# An antibody Fv against FMN-dependent NADH-azoreductase

The target is FMN-dependent NADH-azoreductase from Paenibacillaceae: MKVMVLSGSSRPNSNTRGLAKEVCAHLEQQKVDVLFFDVGINELPIYKGGEDMEHPEVKRLQRYAEEADAFFVCTPEYHSGMSGALKNALDFLHGDHFRGKPVMIAAVGGGGKGGINALNNLRTVLRGVYALVLSDQYVTDMSCYNDRCELVHDDSRTRLKEMVCELLRVTKALKQS

The starting Fv, with heavy (HC) and light (LC) chains each numbered sequentially: VH: QVQLVQSGAEVKKPGSSVKVSCKASGGTILQFAVSWVRQAPGQGLEWMGWILPVFEKTNYAQKFQGRVIITADESSNTAYMELNSLKSEDTAVYYCAKIYSEFLMLRGYFENGYMDIWGQGTMVTVSS VL: DIVLTQTPLSLPVSLGDQASISCRSSQSLLRDNGNNLLHWYLQKPGQSPKLLIYKASNRYSGVPDRFSGSGSGTDFTLKISRVEAEDLGVYFCSQTYDPKSITFGAGTKLELK

Predicted starting complex, target first:
């Protein structure tokens, strides 16, 4: 079983990468193969209608999405939406990558209810490419992370572990069908 | 394409330490694991350890456990290998090498992984 | 640790000869996913090692088709169909099956008679 974890912040030392790394740790504990793609590490060109499909990172992105049985997508909230870099990555993907595959989503917000708008925006985009976006989601805020951008808030770590387990349960059920 | 460029040759006294650098270009060091391998004069290749920088994960060969420290720095795009308590038997060429894999998680990484790109090597001479 | 035994340790050849190098592992290098995590490198005099064959049989980019790898589990072979001057050097097998103890064979020196 292969799960693509997509980290949607292009910032160095990002709490979104910290969130994604926590998800990766839980998947590793479940002995799941993880296809980790981070838009700040795996830099993509701006999508221009498909002209850059030979770019090495575009090829990697598409290969990961093709091979994945499921996805976990992490985003910061920028101006009430997902990051531009994450949206750009998703613009290189299409329904054949996502159709019939479950997707779990989580965000890093600024506090309070910050992050929910990014998740709503992301659900709209993922439905547009026929992804099975699961009902569970989670928002962390900046207080959940230490100065090294590691997720240290125990309740959030526990919740993410439960979400990973649910993603895997649904993925296994769909593959048996 | 990724390239790895290492720091220059060093001459050290027994009991001292050496820190060899390995700078990546053509890609970020966060995309892959960096392995360290040495070769004593006229001898074969000996693996020392690796780092997977994105997860700050390391493993060291048992022979070097307690003497080697492998680190990476994202801002300089550079991996480092520090070898402490040097002995004359540590005289060798020290190589860094990129481990390629389709996956970035540790388990899947090495089930598909292999060293594909090597640095030019750094001669370390330990003499009294 | 996984021990890799290469034979022969020295292989004198004439240019144009076929050459064959063996690597035997102390345990199976075959994963459940079908990968044999055994790789071949060439080190020319004064140079760093260069990857030739990965995962037992896959030719790395830019490697001539006169190089081929075969084998599975514990027994692996590198073949050169027609040796050229640029092929001279030391050949190493290596395994990445155990990420906690990556190991190399002792090397096979391919040299002119």
């Amino acid at each position: 079983m292969k799960v693509m974890v997509l980290s949607g912040s292009s910032r160095p030392n990002s709490n979104t990468r910290g969130l994604a790394k926590e998800v990766c740790a839980h998947l590793e504990q479940q002995k799941v193969d993880v296809l980790f793609f981070d838009v700040g590490i795996n830099e993509l060109p701006i999508y221009k209608g498909g002209e850059d499909m030979e770019h090495p990172e575009v090829k990697r992105l598409q290969r990961y999405a093709e091979e994945a049985d499921a996805f976990f997508v992490c985003t910061p909230e920028y101006h009430s939406g997902m990051s531009g870099a994450l949206k750009n990555a998703l613009d290189f993907l299409h329904g054949d990558h996502f159709r019939g595959k479950p997707v779990m989503i989580a965000a890093v917000g600024g506090g309070g209810k910050g992050g929910i708008n990014a998740l709503n925006n992301l659900r709209t985009v993922l439905r547009g490419v026929y992804a099975l976006v699961l009902s569970d989601q989670y928002v962390t805020d900046m207080s959940c992370y230490n100065d090294r951008c590691e997720l240290v808030h125990d309740d959030s770590r526990t919740r993410l572990k439960e979400m990973v387990c649910e993603l895997l349960r649904v993925t296994k059920a769909l593959k048996q069908s | 394409q990724v390239q790895l460029v290492q720091s220059g040759a060093e001459v050290k006294k027994p009991g001292s330490s050496v820190k060899v650098s390995c700078k990546a270009s053509g890609g970020t060091i966060l995309q892959f694991a960096v392995s360290w391998v040495r070769q004593a004069p006229g001898q074969g290749l000996e693996w020392m350890g690796w780092i997977l920088p994105v997860f700050e994960k390391t493993n060291y060969a048992q022979k070097f456990q307690g003497r080697v420290i492998i680190t990476a720095d994202e801002s300089s795009n550079t991996a480092y290998m520090e070898l402490n308590s040097l002995k004359s038997e540590d005289t060798a060429v020290y190589y860094c090498a990129k481990i390629y894999s389709e996956f970035l998680m540790l388990r899947g990484y090495f089930e598909n992984g292999y060293m594909d790109i090597w640095g030019q090597g750094t001669m370390v001479t330990v003499s009294s | 640790d996984i021990v890799l035994t290469q034979t022969p340790l020295s292989l004198p050849v004439s240019l144009g000869d076929q050459a064959s190098i063996s690597c035997r592992s102390s345990q199976s290098l075959l994963r459940d996913n079908g990968n044999n995590l055994l790789h071949w490198y060439l080190q020319k005099p004064g140079q760093s090692p260069k990857l030739l064959i990965y995962k037992a049989s896959n030719r790395y980019s830019g490697v001539p088709d006169r190089f081929s790898g075969s084998g599975s589990g514990t027994d692996f072979t590198l073949k050169i169909s027609r040796v050229e001057a640029e092929d001279l050097g030391v050949y190493f097998c290596s395994q990445t099956y155990d990420p906690k103890s990556i190991t190399f064979g002792a090397g096979t020196k391919l040299e002119l008679k």

All structures and outcomes here are computed predictions, untested by experiment.

## CDR-H3 and the target's strands

In trial 1, HC M105Y tentatively improves predicted binding. HC Met105 lies against target Cys24, Glu28 and Val34, whereas the tyrosine rests on Lys2, Asp33 and Leu35. HC Leu106 now meets target Val34, pairing with it backbone to backbone, and HC Lys57 gains a salt bridge to target Glu28. This reseating of the loop probably outweighs two lost links, to the target's Ile41 backbone and Arg148. The mutant becomes the parent.

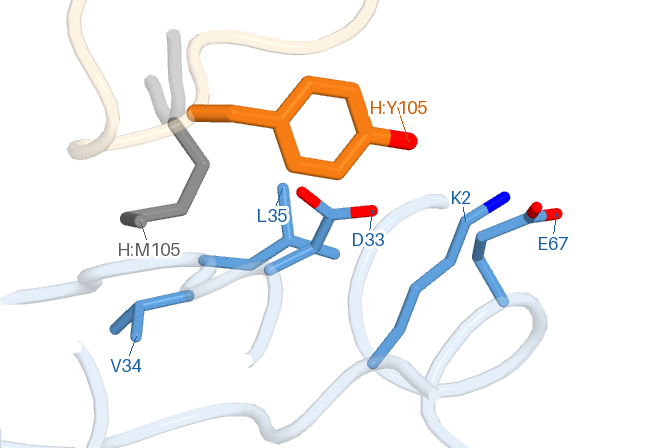
HC M105Y near target Lys2, Asp33 and Leu35, with the old binder overlaid on the new pose: old side chain gray, new orange, target residues blue. In every panel, a dashed line is a polar contact in that particular model; the text counts only contacts that most of the models share.

Against this parent, HC F103G in trial 2 is predicted to give a poorer binder. The phenylalanine ring lies among target Leu35, Arg63, Tyr64 and Glu67, which glycine can scarcely reach. The backbone pairing with target Val34 also disappears, suggesting that the ring steadies the loop as well as covering nonpolar surface.

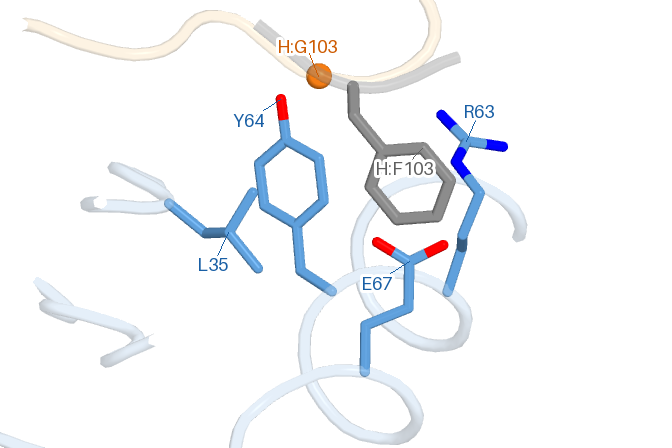
HC F103G beside target Leu35, Arg63, Tyr64 and Glu67.

## CDR-H1, CDR-H2 and the flanking contacts

With HC L30A in trial 3, predicted affinity falls. Alanine still touches target Ile41 but offers less hydrophobic surface than leucine. The salt bridge from framework HC Glu74 to target Arg17 and the backbone hydrogen bond from HC Ser101 to target Arg60 are lost, so the larger side chain may help position its surroundings.

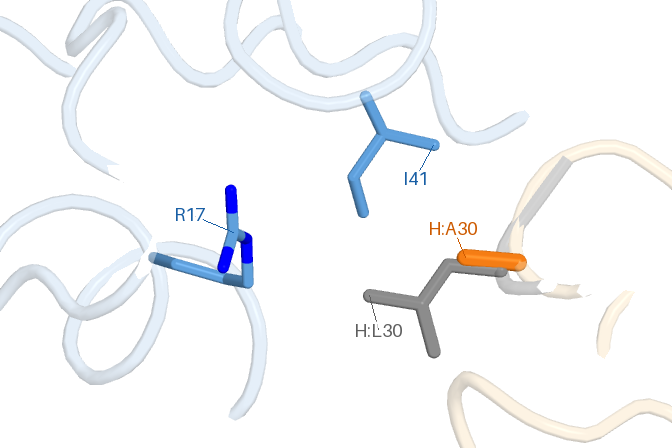
HC L30A near target Arg17 and Ile41.

After HC T28Y, F55Y and L104V in trial 4, modelled binding is sharply reduced. HC Tyr28 only grazes target Ile41, where threonine sat snugly. HC Tyr55 keeps target Phe36 but gives up Lys21 and Cys24, while HC Val104 retains the backbone hydrogen bond to target Tyr64. Thinner packing is a plausible cause, though no single mutation can be blamed.

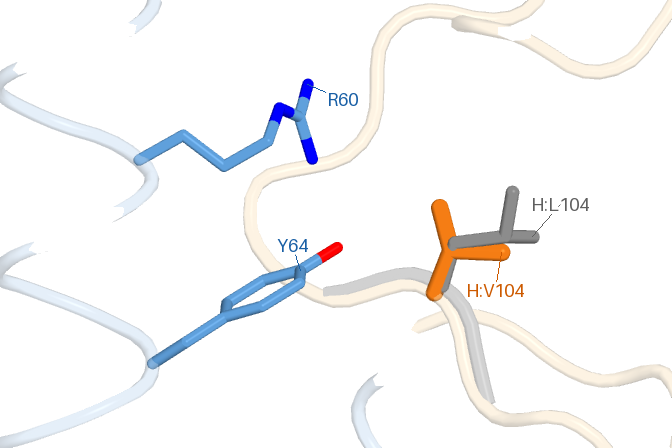
HC L104V, one of the trial's mutations, near target Arg60 and Tyr64.

In trial 5, HC K57H is predicted to leave the binder about as good as the parent. Lysine's salt bridge to target Glu28 gives way to a glancing contact with the shorter, mostly neutral histidine. The ion pair apparently contributes little, and the parent keeps its lysine.

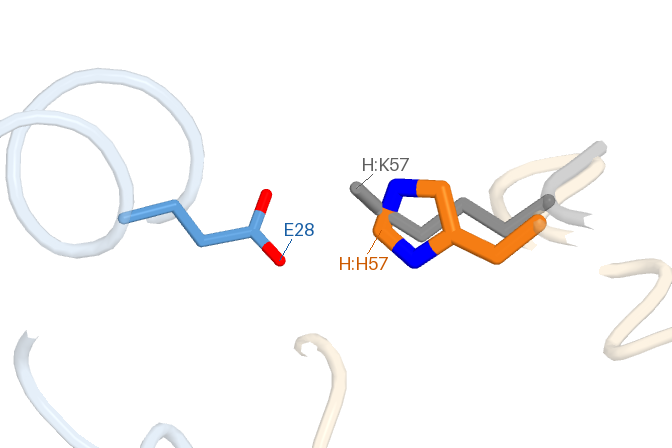
HC K57H opposite target Glu28.

## CDR-H3 between target Asp33 and Arg60

With HC L104Y, R107L and E111S in trial 6, computed affinity rises. HC Tyr104 keeps the backbone bond to target Tyr64 and adds packing against Arg60, whose long, flat-ended side chain suits an aromatic partner. HC Leu107 trades arginine's salt bridge with target Asp33 for packing along Glu28, Lys31, Val32 and Asp33. HC residue 111 makes no lasting contact in either form.

Even charged target residues offer hydrocarbon surface, and covering it may explain the gain despite some lost packing by HC Phe55 and Leu106. The credit cannot be divided, and all three mutations pass into the new parent.

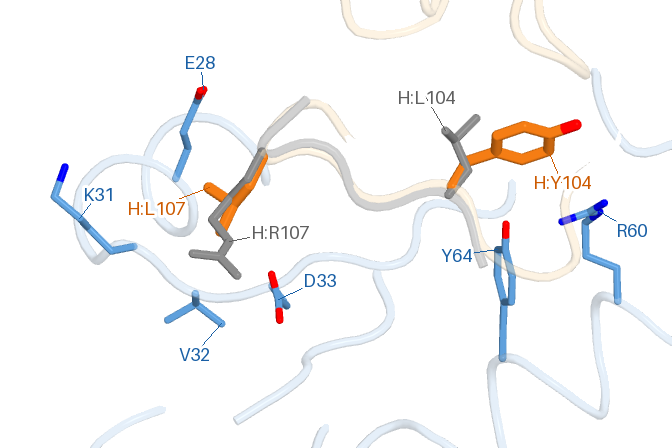
HC R107L and L104Y with target Glu28, Lys31, Val32, Asp33, Arg60 and Tyr64.

After HC Y105M in trial 7, predicted binding improves, tentatively. The restored methionine stays in the tyrosine's site, against target Lys2, Asp33 and Leu35. The backbones of HC Leu106, Leu107 and Gly108 now hydrogen-bond to target Asp33, while HC Tyr109 loses its bond to that residue. A flexible side chain may let the loop settle closer, and the earlier benefit of tyrosine may have lain in reseating the loop. This design becomes the parent.

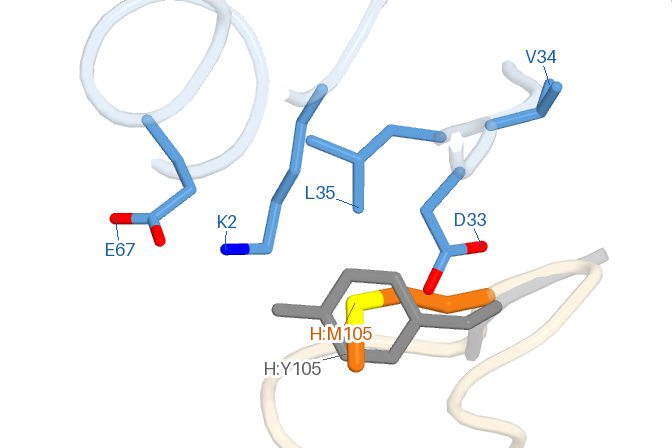
HC Y105M against target Lys2, Asp33 and Leu35.

In trial 8, HC V54L, K57P and L106F are predicted to make a much poorer binder. HC Leu54 adds contacts with target Lys21 and Ile41, and HC Pro57 drops the Glu28 salt bridge. HC Phe106 loses nearly all of leucine's packing on target Cys24, Glu28 and Val34, along with its backbone bonds to Asp33 and Val34. Since the salt bridge seemed dispensable earlier, a ring too bulky for this site is the leading suspect, though it is not tested alone.

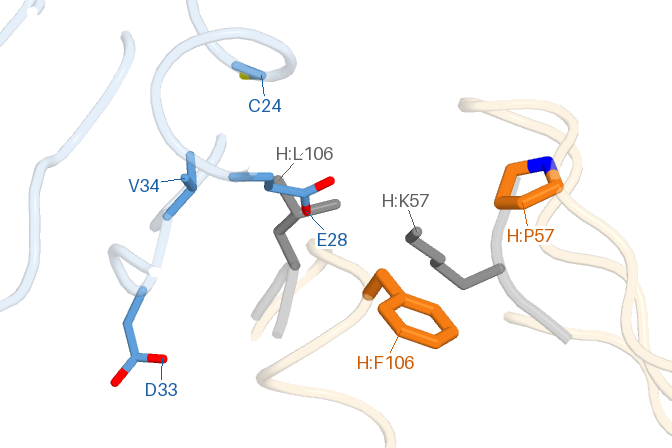
HC L106F and K57P near target Cys24, Glu28, Asp33 and Val34.

With HC Y104F in trial 9, expected affinity falls. Both rings lie against target Arg60, and both residues bond to Tyr64 through their backbone. The hydroxyl seems to matter, but the contacts do not show why.

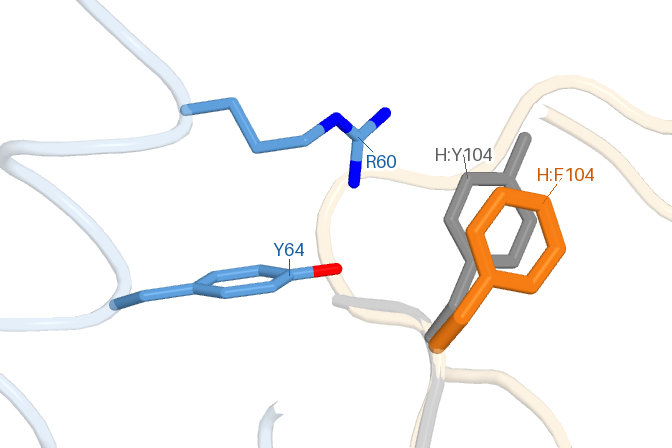
HC Y104F beside target Arg60 and Tyr64.

## The CDR-H3 backbone and neighboring loops

After HC T28M, K57Y and Y100F in trial 10, predicted binding is tentatively reduced. HC Met28 meets target Ile41 as threonine did, HC Tyr57 loses touch with Glu28, and HC residue 100 stays marginal near Arg60. CDR-H2 gains contacts with target Lys21 and Cys24, but two backbone bonds from CDR-H3 to Asp33 vanish. That exchange appears unfavorable, whichever mutation drives it.

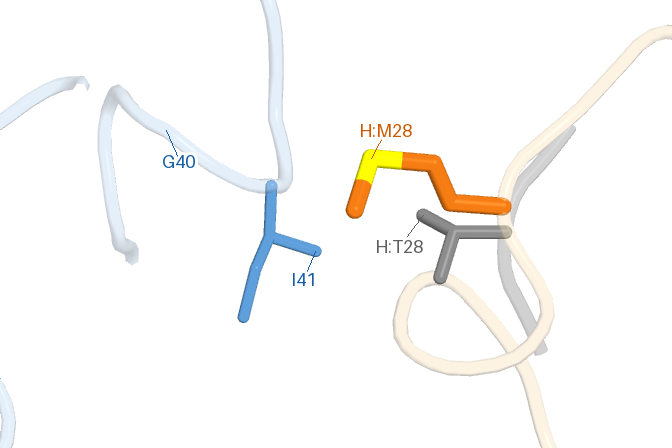
HC T28M near target Gly40 and Ile41.

In trial 11, HC S101G is predicted to leave a far weaker binder. Glycine preserves the backbone bond to target Arg60, yet the pose shifts. HC Gln31 moves from target Ile41 to Glu57, and HC Glu102 exchanges its backbone bonds to target Arg60 and Arg63 for a salt bridge with Arg63 and packing on Tyr64. Serine probably helps hold a loop shape that glycine leaves too free.

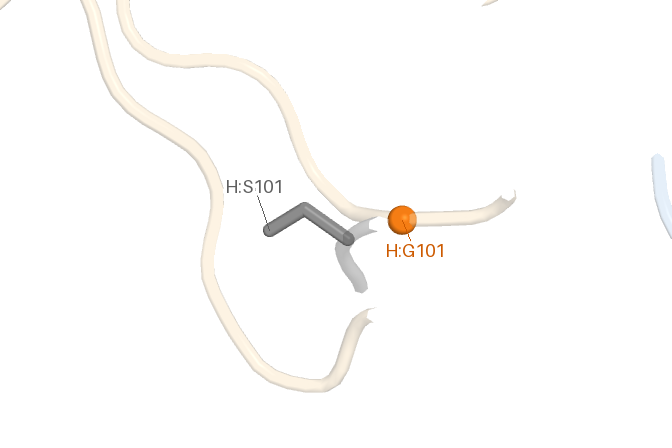
HC S101G, with no target residue close enough to be drawn.

With HC Y100H, S101D and L107V in trial 12, modelled affinity falls steeply. HC His100 loses tyrosine's faint contacts, while HC Asp101 keeps the backbone bond to target Arg60. HC Val107 leaves target Lys31, Val32 and Asp33 for the site that HC Leu106 fills in the parent, and HC Phe103 parts from target Leu35 and Tyr64. The loop seems to slip out of register, through any or all of the mutations.

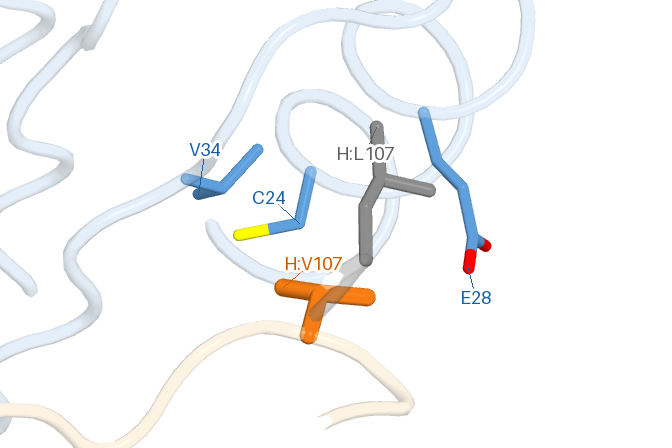
HC L107V near target Cys24, Glu28 and Val34, with the old binder overlaid on the new pose.

After HC G108P in trial 13, predicted binding is greatly reduced. Glycine's backbone hydrogen-bonds to target Asp33, but proline has no amide hydrogen to donate and restricts the turn. That likely explains why this bond goes, together with the one from HC Leu106 and some neighboring packing.

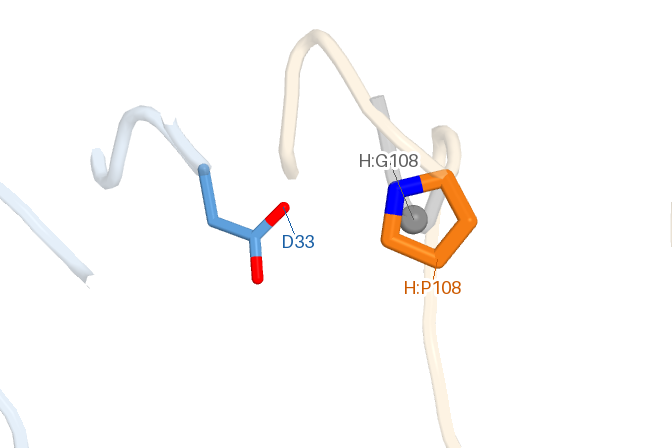
HC G108P beside target Asp33.

## Around target Ile41 and Arg63

In trial 14, HC L30R is predicted to yield a much poorer binder. Arginine keeps leucine's contact with target Ile41 and adds a hydrogen bond to the Pro12 backbone, but brings a positive charge close to target Arg17. Repulsion is a likely cost, and the bridge from HC Glu74 to Arg17 disappears, as do two backbone bonds to target Asp33.

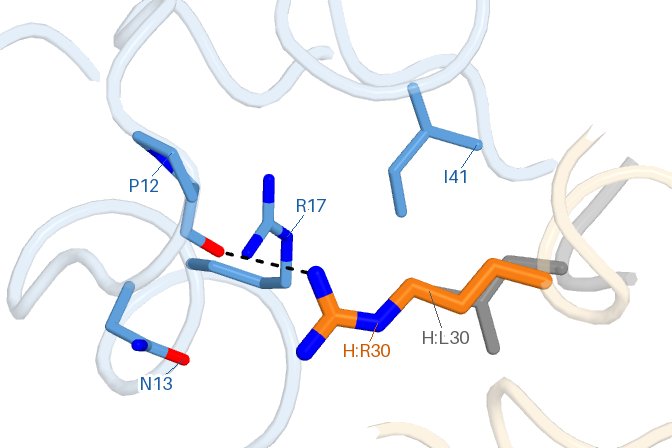
HC L30R among target Pro12, Asn13, Arg17 and Ile41.

With HC E102W in trial 15, computed affinity drops sharply. Tryptophan still lies against target Arg63 and keeps the backbone bond to Arg60, but loses the one to Arg63. A bulky neutral ring may suit these two arginines less well than an acid, although one lost bond hardly explains so large a fall.

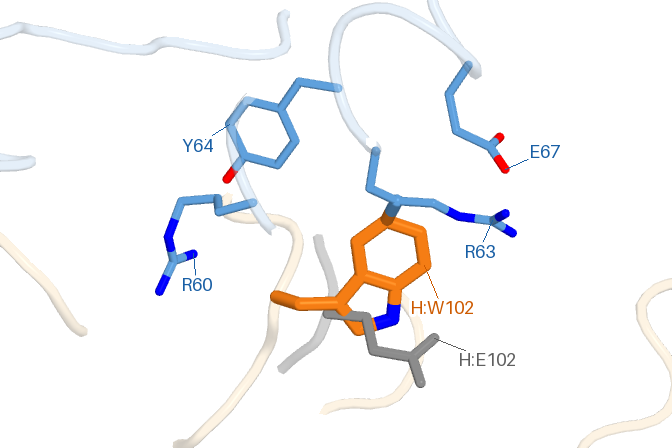
HC E102W near target Arg60, Arg63, Tyr64 and Glu67.

## The interface as a whole

The best design is that of trial 7, predicted to bind far better than the start, with a confidently modelled interface. It carries HC L104Y, R107L and E111S, with methionine back at HC 105 and the LC unchanged: VH: QVQLVQSGAEVKKPGSSVKVSCKASGGTILQFAVSWVRQAPGQGLEWMGWILPVFEKTNYAQKFQGRVIITADESSNTAYMELNSLKSEDTAVYYCAKIYSEFYMLLGYFSNGYMDIWGQGTMVTVSS VL: DIVLTQTPLSLPVSLGDQASISCRSSQSLLRDNGNNLLHWYLQKPGQSPKLLIYKASNRYSGVPDRFSGSGSGTDFTLKISRVEAEDLGVYFCSQTYDPKSITFGAGTKLELK

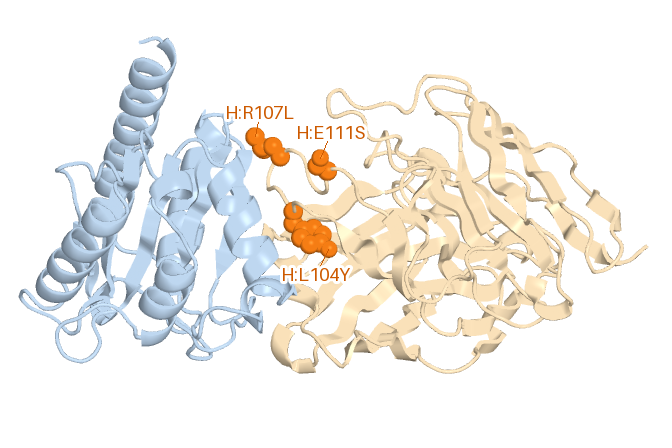
The final complex, target pale blue and binder pale orange, with side chains that differ from the start as orange spheres.

The predictions favor a CDR-H3 that grips the target with its backbone, at Asp33 and Val34 on one side and Arg60, Arg63 and Tyr64 on the other. On the helical side, they favor HC Ser101 and Glu102, the ring of HC Phe103 by target Leu35 and Tyr64, and tyrosine at HC 104 over target Arg60. Along the strand, they favor flexible, nonpolar HC Met105, Leu106 and Leu107, followed by Gly108.

On the flanks, the preferred design sets HC Thr28, Leu30 and Gln31 against target Ile41, HC Val54 and Phe55 against target Phe36, and HC Glu74 opposite target Arg17. The salt bridge from HC Lys57 appears optional. The predictions disfavor glycine at HC 101 or 103, tryptophan at HC 102, proline at HC 108, and a small or positive side chain at HC 30. New contacts with target Lys21 and Cys24 do not appear to repay a loosened CDR-H3.